The nanobody covered a largely helical surface of its target, a bacterial toxin of the RelE/ParE family from a type II toxin-antitoxin system. Leucines and a phenylalanine gave this surface a hydrophobic center, bordered by acidic and polar side chains.

Target sequence: MRTFVVINENIQTQLDKDIKSALFDEEVRLLIAFWKTEIEEIGFDDYLISDLAQSLDDHRLSKDRQGERSITLNPKGGRLIYKYFKGKVTVKVIKISPDHNYS

Starting nanobody: QVQLQESGGGLVQAGGSLRLSCAASGRTDSIEVMAWFRQTPGKEREFVAAIFERVGSELYADSVKGRLTISRGNAKNTVSLQMNVLKPDDTAVYYCAALVLPGRTLKFYWGQGTQVTVSS

Backbone model:
């Protein structure tokens, strides 16, 4: 069963703006593309126990973001926030933030 | 623990072609992605193309669509960038990059760069 990773156009547009403003380096596109490709190739359950997930400090969020997970994109604290919908076998990217202030 | 060496840069007239090559050495068994970036003076480094080593899929920046092609080279741990229908705007230093995951440590490695100059 194939896992899909969805990055809606509004999320992608904001990332493009943040890169143009130098809040992210351009290489973050490569990291996000690799993260998406790996999840789609091996599935979410195998990704979660993978070296990639560990290297990105993938972890559950709590309180206002319960049910969501975070990965670290760079040393400056850039984050990708996502949620896994098991019934749809889908990872949905919720936000890509240039620092760990998720609002 | 990965070293990248670009080659094949030079001067070419607009509309011409050039092939860049990048050879990886060192602990190359953990390379997950090989990629090309470029940079002009005073501007940010710009993504050009990538190849995902395990699945073989490719990714391209919109600005180079249909003109530049990334591929695996003939030698092991080598990637190439075939550059066709070159424009003066393609003038830049082209950098090879590798995304490496040896165990639990994700790292990017960069080559020294090779100059491509497209004259009108």
């Amino acid at each position: 069963m194939r896992t899909f990773v969805v990055i809606n156009e509004n999320i992608q547009t904001q990332l493009d703006k943040d890169i143009k403003s130098a809040l992210f380096d351009e290489e973050v596109r490569l990291l996000i593309a690799f993260w998406k490709t790996e999840i789609e190739e091996i599935g979410f359950d195998d990704y979660l126990i993978s070296d990639l997930a560990q290297s990105l400090d993938d972890h559950r969020l709590s309180k206002d973001r319960q049910g969501e997970r975070s990965i670290t994109l760079n040393p400056k604290g850039g984050r990708l926030i996502y949620k896994y919908f098991k019934g749809k076998v889908t990872v949905k990217v919720i936000k890509i933030s240039p620092d760990h202030n998720y609002s | 623990q990965v070293q990248l060496q670009e080659s094949g840069g030079g001067l070419v007239q607009a509309g011409g072609s050039l092939r860049l090559s990048c050879a990886a050495s060192g602990r190359t068994d953990s390379i997950e992605v090989m990629a090309w970036f470029r940079q002009t003076p005073g501007k940010e480094r710009e993504f050009v193309a990538a190849i995902f080593e395990r699945v073989g899929s490719e990714l391209y920046a919109d600005s180079v669509k249909g003109r530049l092609t990334i591929s695996r080279g003939n030698a092991k741990n080598t990637v190439s960038l075939q550059m066709n229908v070159l424009k003066p705007d393609d003038t830049a230093v082209y950098y090879c990059a590798a995304l490496v995951l040896p165990g639990r440590t994700l790292k990017f490695y960069w080559g020294q760069g090779t100059q491509v100059t497209v004259s009108s």

Residues are numbered sequentially along each chain, without an antibody numbering scheme. Every structure and outcome here was computed, and none was confirmed by experiment. Each variant was made from the best design so far, called the working design, and compared with it. All swaps were in the binder.

The first variant changed leucine 101 to phenylalanine and phenylalanine 108 to lysine, both in the CDR3 loop. Leu101 had rested against target Asp51 and Leu52, and Phe108 against target Glu27 and Leu30. Scoring the pair suggested poorer binding. Phe101 kept the same partners, while Lys108 retained only Glu27. A charged chain may have been a poor substitute for a ring beside the hydrophobic center, though either swap could have been responsible.

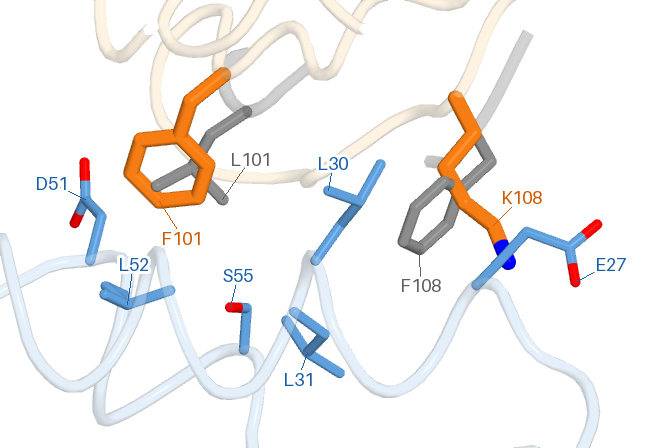
Leucine 101 to phenylalanine and phenylalanine 108 to lysine near target Glu27, Leu30, Asp51 and Leu52, with old side chains gray, new ones orange and target residues blue. These views use one predicted model apiece and draw its polar contacts as dashes; the text counts only contacts that most of the models share.

Arginine 54 to lysine, in CDR2, was paired with phenylalanine 108 to glycine. Arg54 had formed a salt bridge with target Glu38, and Phe108 had covered target Glu27 and Leu30. The predicted affinity declined. Neither new residue made a lasting contact. Glycine has no side chain to bury, and lysine, although positive, lacks arginine's reach and broad hydrogen-bonding tip. Both losses probably mattered.

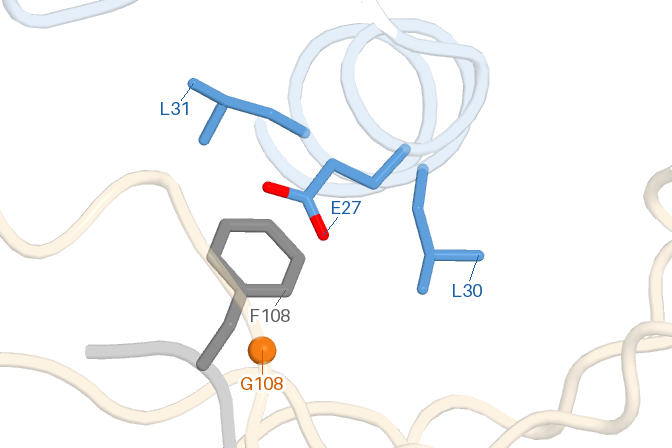
Phenylalanine 108 to glycine beside target Glu27, Leu30 and Leu31.

In CDR3, glycine 103 to arginine came with arginine 104 to tryptophan. Gly103 had grazed target Asp51, while Arg104 lay against Asp51 and Gln54. The modelled interaction roughly matched that of the working design. Arg103 found no steady partner and Trp104 touched only Gln54, suggesting a tolerant stretch of loop.

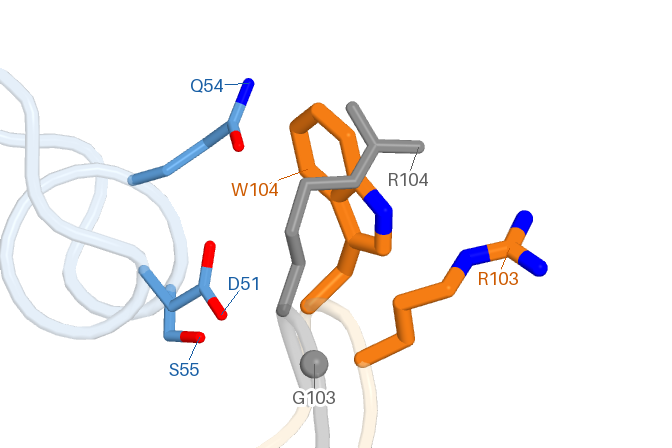
Glycine 103 to arginine and arginine 104 to tryptophan near target Asp51, Gln54 and Ser55.

Another variant combined glutamate 32 to leucine in CDR1 with leucine 101 to phenylalanine and leucine 106 to threonine in CDR3. Glu32 had touched target Phe34 and sat near the like charge of Glu38. Leu101 had met target Asp51 and Leu52, and Leu106 target Leu31. The calculation pointed to poorer binding. Yet the charge repulsion was gone, Phe101 reached target Leu31, Phe34, Leu52, Ser55 and Leu56, and Thr106 hydrogen-bonded to the backbone of target Leu73. Contacts with target Asp51 and Gln54 were lost, but the changes did not clearly explain the decline.

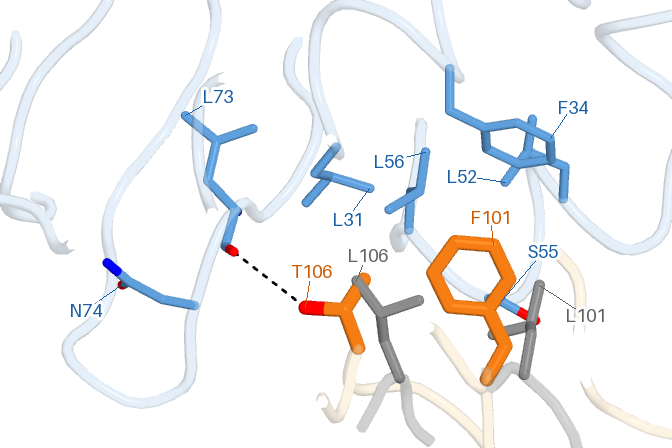
Leucine 101 to phenylalanine and leucine 106 to threonine near target Leu31, Phe34, Leu52 and Leu73, with the old binder laid onto the new pose.

Alanine 50 to tryptophan and arginine 54 to tryptophan, in CDR2, were tried with leucine 106 to asparagine. Ala50 had brushed target Leu30, Arg54 had paired with target Glu38, and Leu106 had leaned on target Leu31. The computed affinity fell sharply. The binder could not be placed reliably, so its contacts were unknown. Added bulk, removal of the salt bridge and a polar group in a hydrophobic spot were all plausible causes.

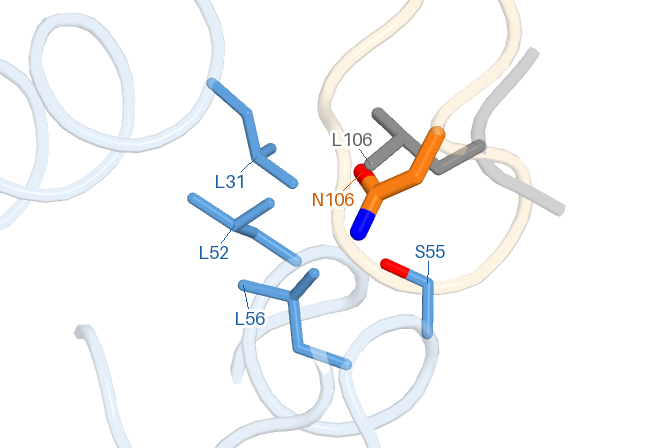
Leucine 106 to asparagine near target Leu31, Leu52 and Leu56, with the variant laid onto the earlier design's pose.

Valine 55 to leucine lengthened a CDR2 side chain that lay against target Glu41. With this swap, the binder was predicted to hold the target about as well as before. Leu55 had the same partner, and the extra carbon apparently gained little at this polar edge.

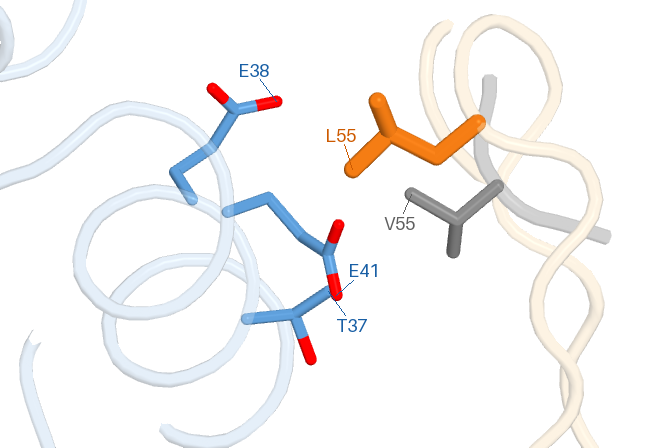
Valine 55 to leucine beside target Thr37, Glu38 and Glu41.

Threonine 105 to alanine, leucine 106 to phenylalanine and phenylalanine 108 to leucine were made together in CDR3. The old residues had, respectively, skimmed target Ser55, touched Leu31, and covered Glu27 and Leu30. Scoring suggested weaker binding. Phe106 extended to target Leu73 and Asn74, Leu108 kept only Glu27, and binder Leu101 shifted from target Asp51 toward Phe34 and Ser55. This was another decline without a ring at 108, which hinted that hydrophobicity alone was insufficient there.

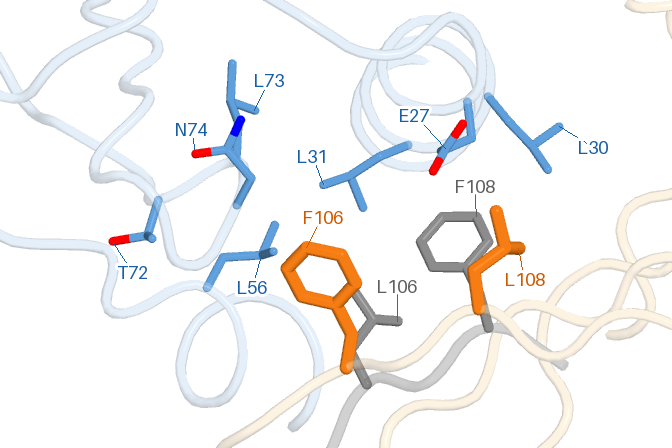
Leucine 106 to phenylalanine and phenylalanine 108 to leucine near target Glu27, Leu30, Leu31, Leu73 and Asn74.

Phenylalanine 52 to tryptophan accompanied arginine 54 to methionine in CDR2. Phe52 had sat on target Ala33 and Phe34, and Arg54 had bridged to target Glu38. The expected affinity dropped. Trp52 kept its partners and added target Thr37, whereas Met54 had no lasting contact. The missing salt bridge was the likelier cause, although the swaps were not separated.

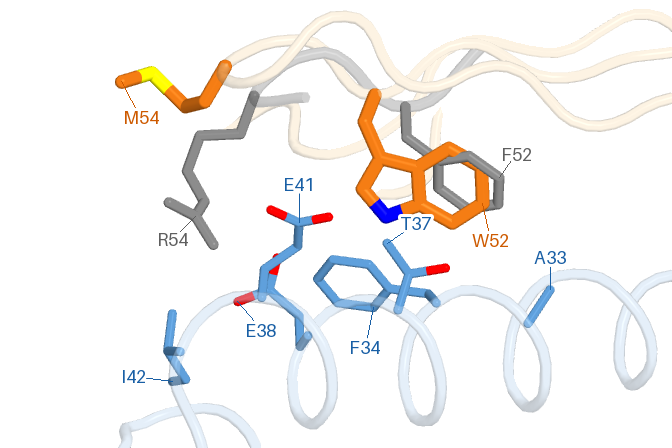
Phenylalanine 52 to tryptophan and arginine 54 to methionine near target Ala33, Phe34, Thr37 and Glu38.

Glutamate 32 to lysine was combined with glycine 103 to asparagine. Glu32 had touched target Phe34 close to the negative Glu38, and Gly103 had made glancing contact with target Asp51. The modelled interaction was stronger, and this variant became the working design. Lys32 still touched Phe34, Asn103 had no steady partner, and binder Leu106 gained target Leu52. Relief of charge repulsion may have helped, but the earlier Leu32 variant had also removed it and still declined, so the credit remained uncertain.

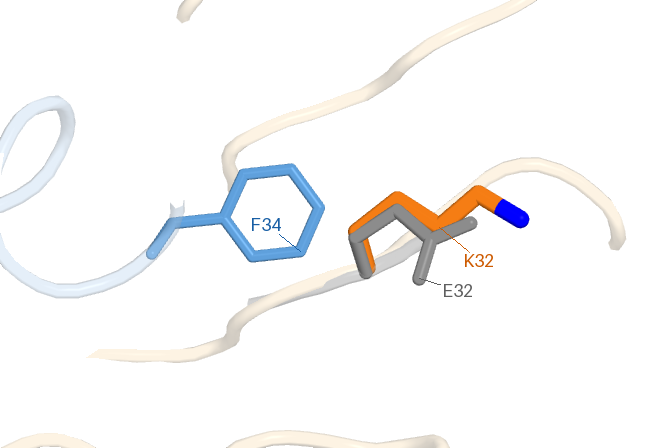
Glutamate 32 to lysine beside target Phe34.

Valine 33 to tryptophan enlarged a CDR1 residue seated on target Leu30 and Phe34. The prediction was for poorer binding. Trp33 kept both partners, but binder Phe47, in the framework, lost its backbone hydrogen bond to target Glu26, and contacts around target Leu30 were rearranged. The large ring probably disturbed a close fit.

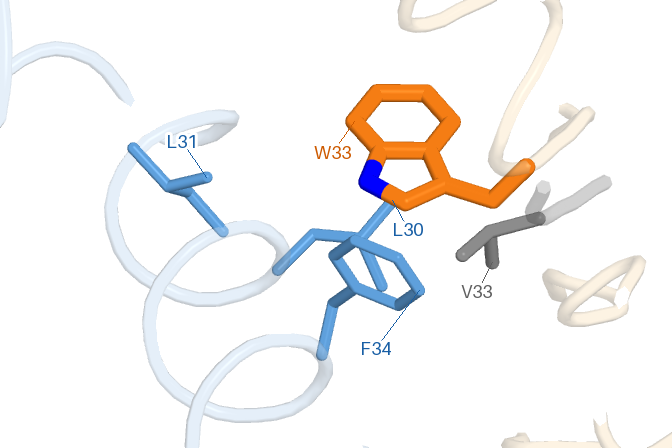
Valine 33 to tryptophan beside target Leu30, Leu31 and Phe34.

Phenylalanine 52 to arginine was tried with phenylalanine 108 to lysine. In the working design, Phe52 touched target Ala33, Phe34 and Thr37, and Phe108 touched target Glu27 and Leu30. The predicted affinity declined steeply. This happened even though Arg52 formed salt bridges with target Glu38 and Glu41 and hydrogen-bonded to Thr37, while Lys108 paired with target Glu27. Ion pairs compete with water, and these apparently could not repay the loss of aromatic packing.

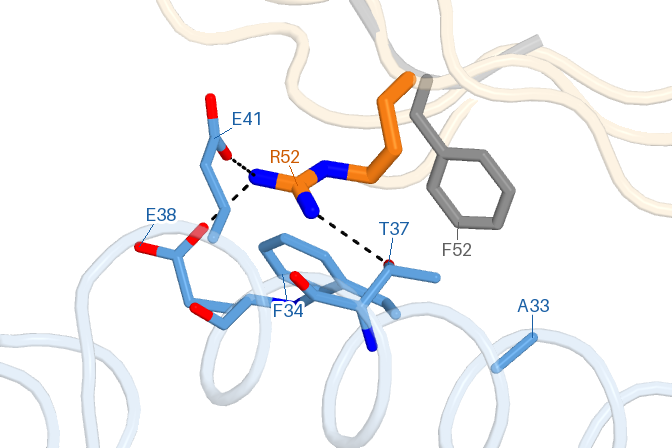
Phenylalanine 52 to arginine near target Ala33, Phe34, Thr37, Glu38 and Glu41.

Leucine 101 to valine shortened the side chain lying on target Asp51 and Leu52. Carrying it, the binder formed a weaker computed interaction. Val101 only grazed those residues and nearby Phe34 and Ser55, so it probably lacked the length to fill the site.

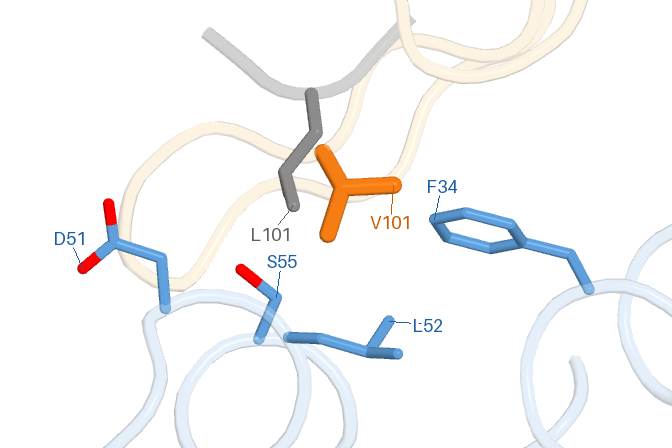
Leucine 101 to valine near target Phe34, Asp51, Leu52 and Ser55.

Phenylalanine 108 to tyrosine added a hydroxyl to the ring over target Glu27 and Leu30. Scoring suggested essentially unchanged binding, and Phe108 stayed. Tyr108 lost Leu30 but kept Glu27 and hydrogen-bonded to its backbone. Since variants with lysine, glycine or leucine here had all declined, the ring seemed to matter more than the Leu30 contact itself.

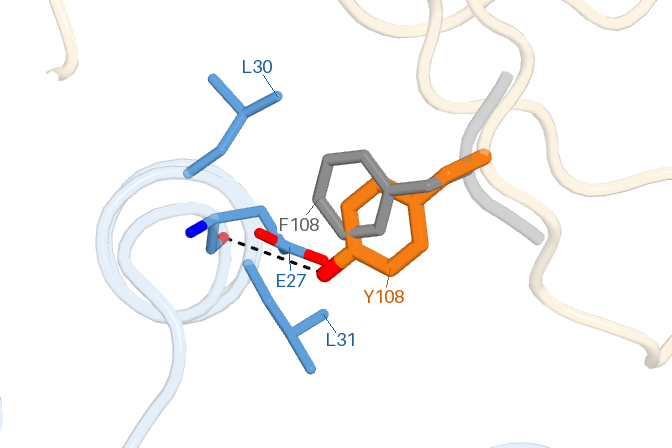
Phenylalanine 108 to tyrosine beside target Glu27, Leu30 and Leu31.

Valine 33 to tyrosine was paired with leucine 99 to isoleucine in CDR3. Val33 had touched target Leu30 and Phe34, and Leu99 target Leu31 and Phe34. The modelled affinity fell a long way. Tyr33 kept only Phe34, Ile99 met only Leu30, and binder Phe37 and Phe47 lost their contacts with target Glu27 and Glu26, respectively. The resemblance to the Trp33 variant suggested that bulk at 33 had again unseated the framework.

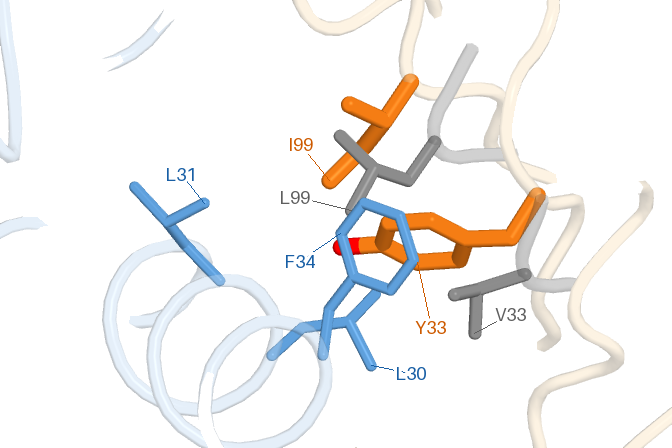
Valine 33 to tyrosine and leucine 99 to isoleucine near target Leu30, Leu31 and Phe34.

Serine 57 to aspartate, in CDR2, came with leucine 106 to phenylalanine. Ser57 had skimmed target Thr37, and Leu106 now rested on target Leu52 and Leu56. The predicted interaction was about equal to that of the working design, which was retained. Asp57 remained peripheral, and Phe106 reached target Leu31, Leu56, Thr72 and Leu73. Binder Leu101 and Arg104 lost hold of target Asp51, so gains and losses may have cancelled.

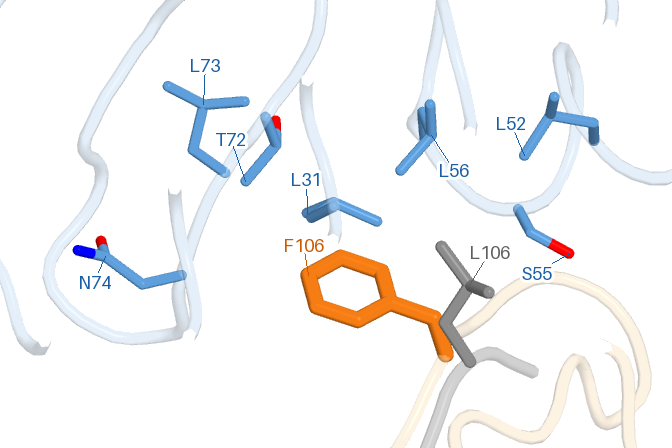
Leucine 106 to phenylalanine near target Leu31, Leu52, Leu56, Thr72 and Leu73.

Leucine 99 to isoleucine was then made alone, at the position touching target Leu31 and Phe34. The calculation indicated better binding, and the swap entered the working design. Ile99 lay against target Leu30 and Phe34, binder Arg54 gained packing with target Glu38 and Ile42, and binder Leu106 moved to target Leu31. Branching nearer the backbone may have suited the hydrophobic center better. The result also implicated Tyr33, alone or in combination, in the earlier steep decline.

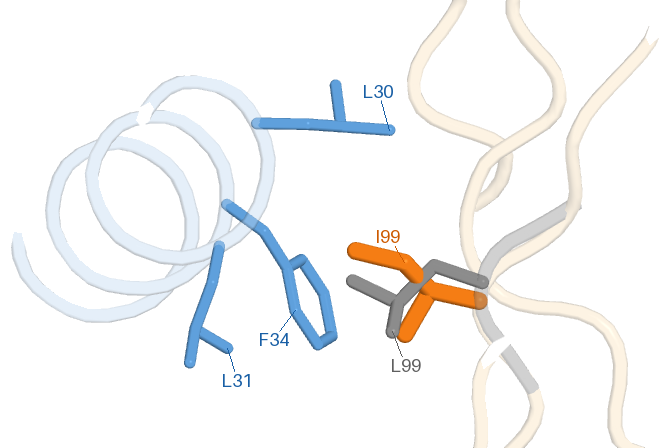
Leucine 99 to isoleucine beside target Leu30, Leu31 and Phe34.

Arginine 54 to phenylalanine replaced a side chain that lay along target Glu38, Glu41 and Ile42 and formed a salt bridge with Glu38. For this variant, the predicted affinity declined. Phe54 made no lasting contact. As a lone swap, it gave the clearest evidence that this acidic patch favored arginine's length and charge.

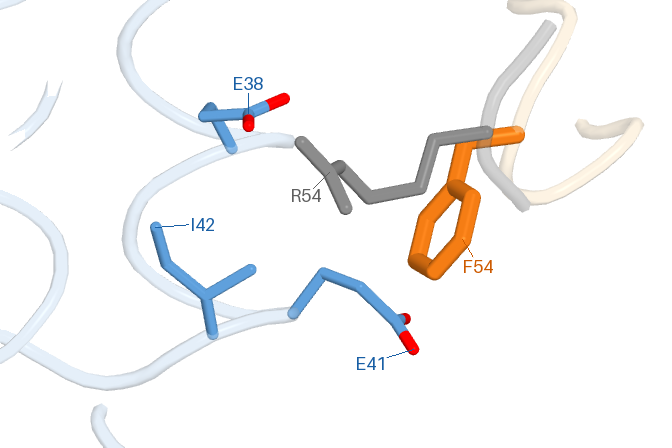
Arginine 54 to phenylalanine near target Glu38, Glu41 and Ile42.

Arginine 54 to aspartate was combined with leucine 101 to valine. Arg54 had engaged that same acidic patch, and Leu101 had touched target Asp51 and Leu52. The modelled interaction was weaker. Asp54 put a negative charge near target Glu38, and Val101 lost Leu52. Repulsion and reduced packing probably both contributed.

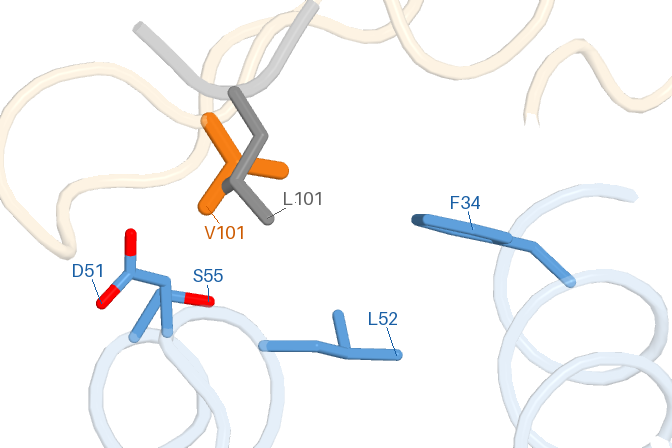
Leucine 101 to valine near target Phe34, Asp51, Leu52 and Ser55.

Proline 102 to tyrosine, arginine 104 to alanine and threonine 105 to isoleucine were made together in CDR3. Pro102 had no steady partner, Arg104 had a salt bridge to target Asp51 and a hydrogen bond to Gln54, and Thr105 grazed target Ser55. Scoring suggested better binding, and all three swaps were kept. Ala104 touched Asp51 and Gln54 and hydrogen-bonded to Asp51 through its backbone, while Tyr102 and Ile105 added no contacts. The loop may have settled more favorably, but no single swap could be credited.

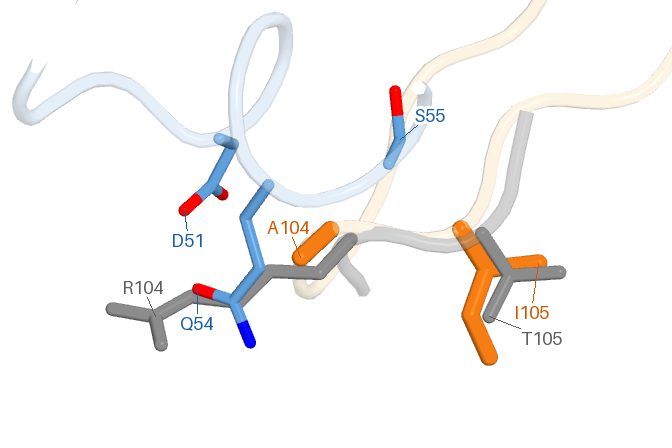
Arginine 104 to alanine and threonine 105 to isoleucine near target Asp51, Gln54 and Ser55.

That variant was the best overall, carrying Lys32, Ile99, Tyr102, Asn103, Ala104 and Ile105. Its interface was modelled with confidence, and its predicted binding was far better than that of the starting nanobody.

Final design: QVQLQESGGGLVQAGGSLRLSCAASGRTDSIKVMAWFRQTPGKEREFVAAIFERVGSELYADSVKGRLTISRGNAKNTVSLQMNVLKPDDTAVYYCAAIVLYNAILKFYWGQGTQVTVSS

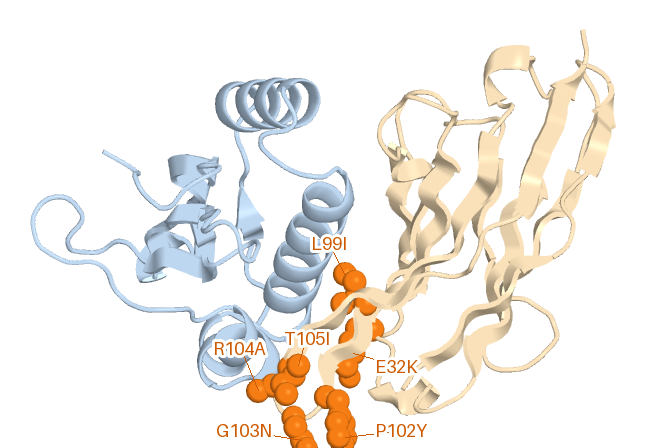
The final complex, with the target pale blue, the binder pale orange and side chains that differ from the start as orange spheres.

The predictions favored close hydrophobic packing over target Leu30, Leu31 and Phe34. On the binder, this meant a small valine at 33, isoleucine at 99, phenylalanine at 52, an aromatic ring at 108, and leucine or phenylalanine at 106. Binder Leu101 reached target Asp51 and Leu52, while framework Phe37, Phe47 and Trp110 held the end around target Glu26 and Glu27. At the acidic edge, the predictions favored arginine at binder position 54 facing target Glu38, and the best design had lysine in place of glutamate at 32. Binder positions 102 to 105 tolerated varied side chains and did not need a salt bridge to target Asp51.

The changes to avoid, by the same predictions, were large rings at binder position 33, shortening Leu101, replacing Arg54, and trading the rings at 52 and 108 for charges, even when those charges found partners on the target.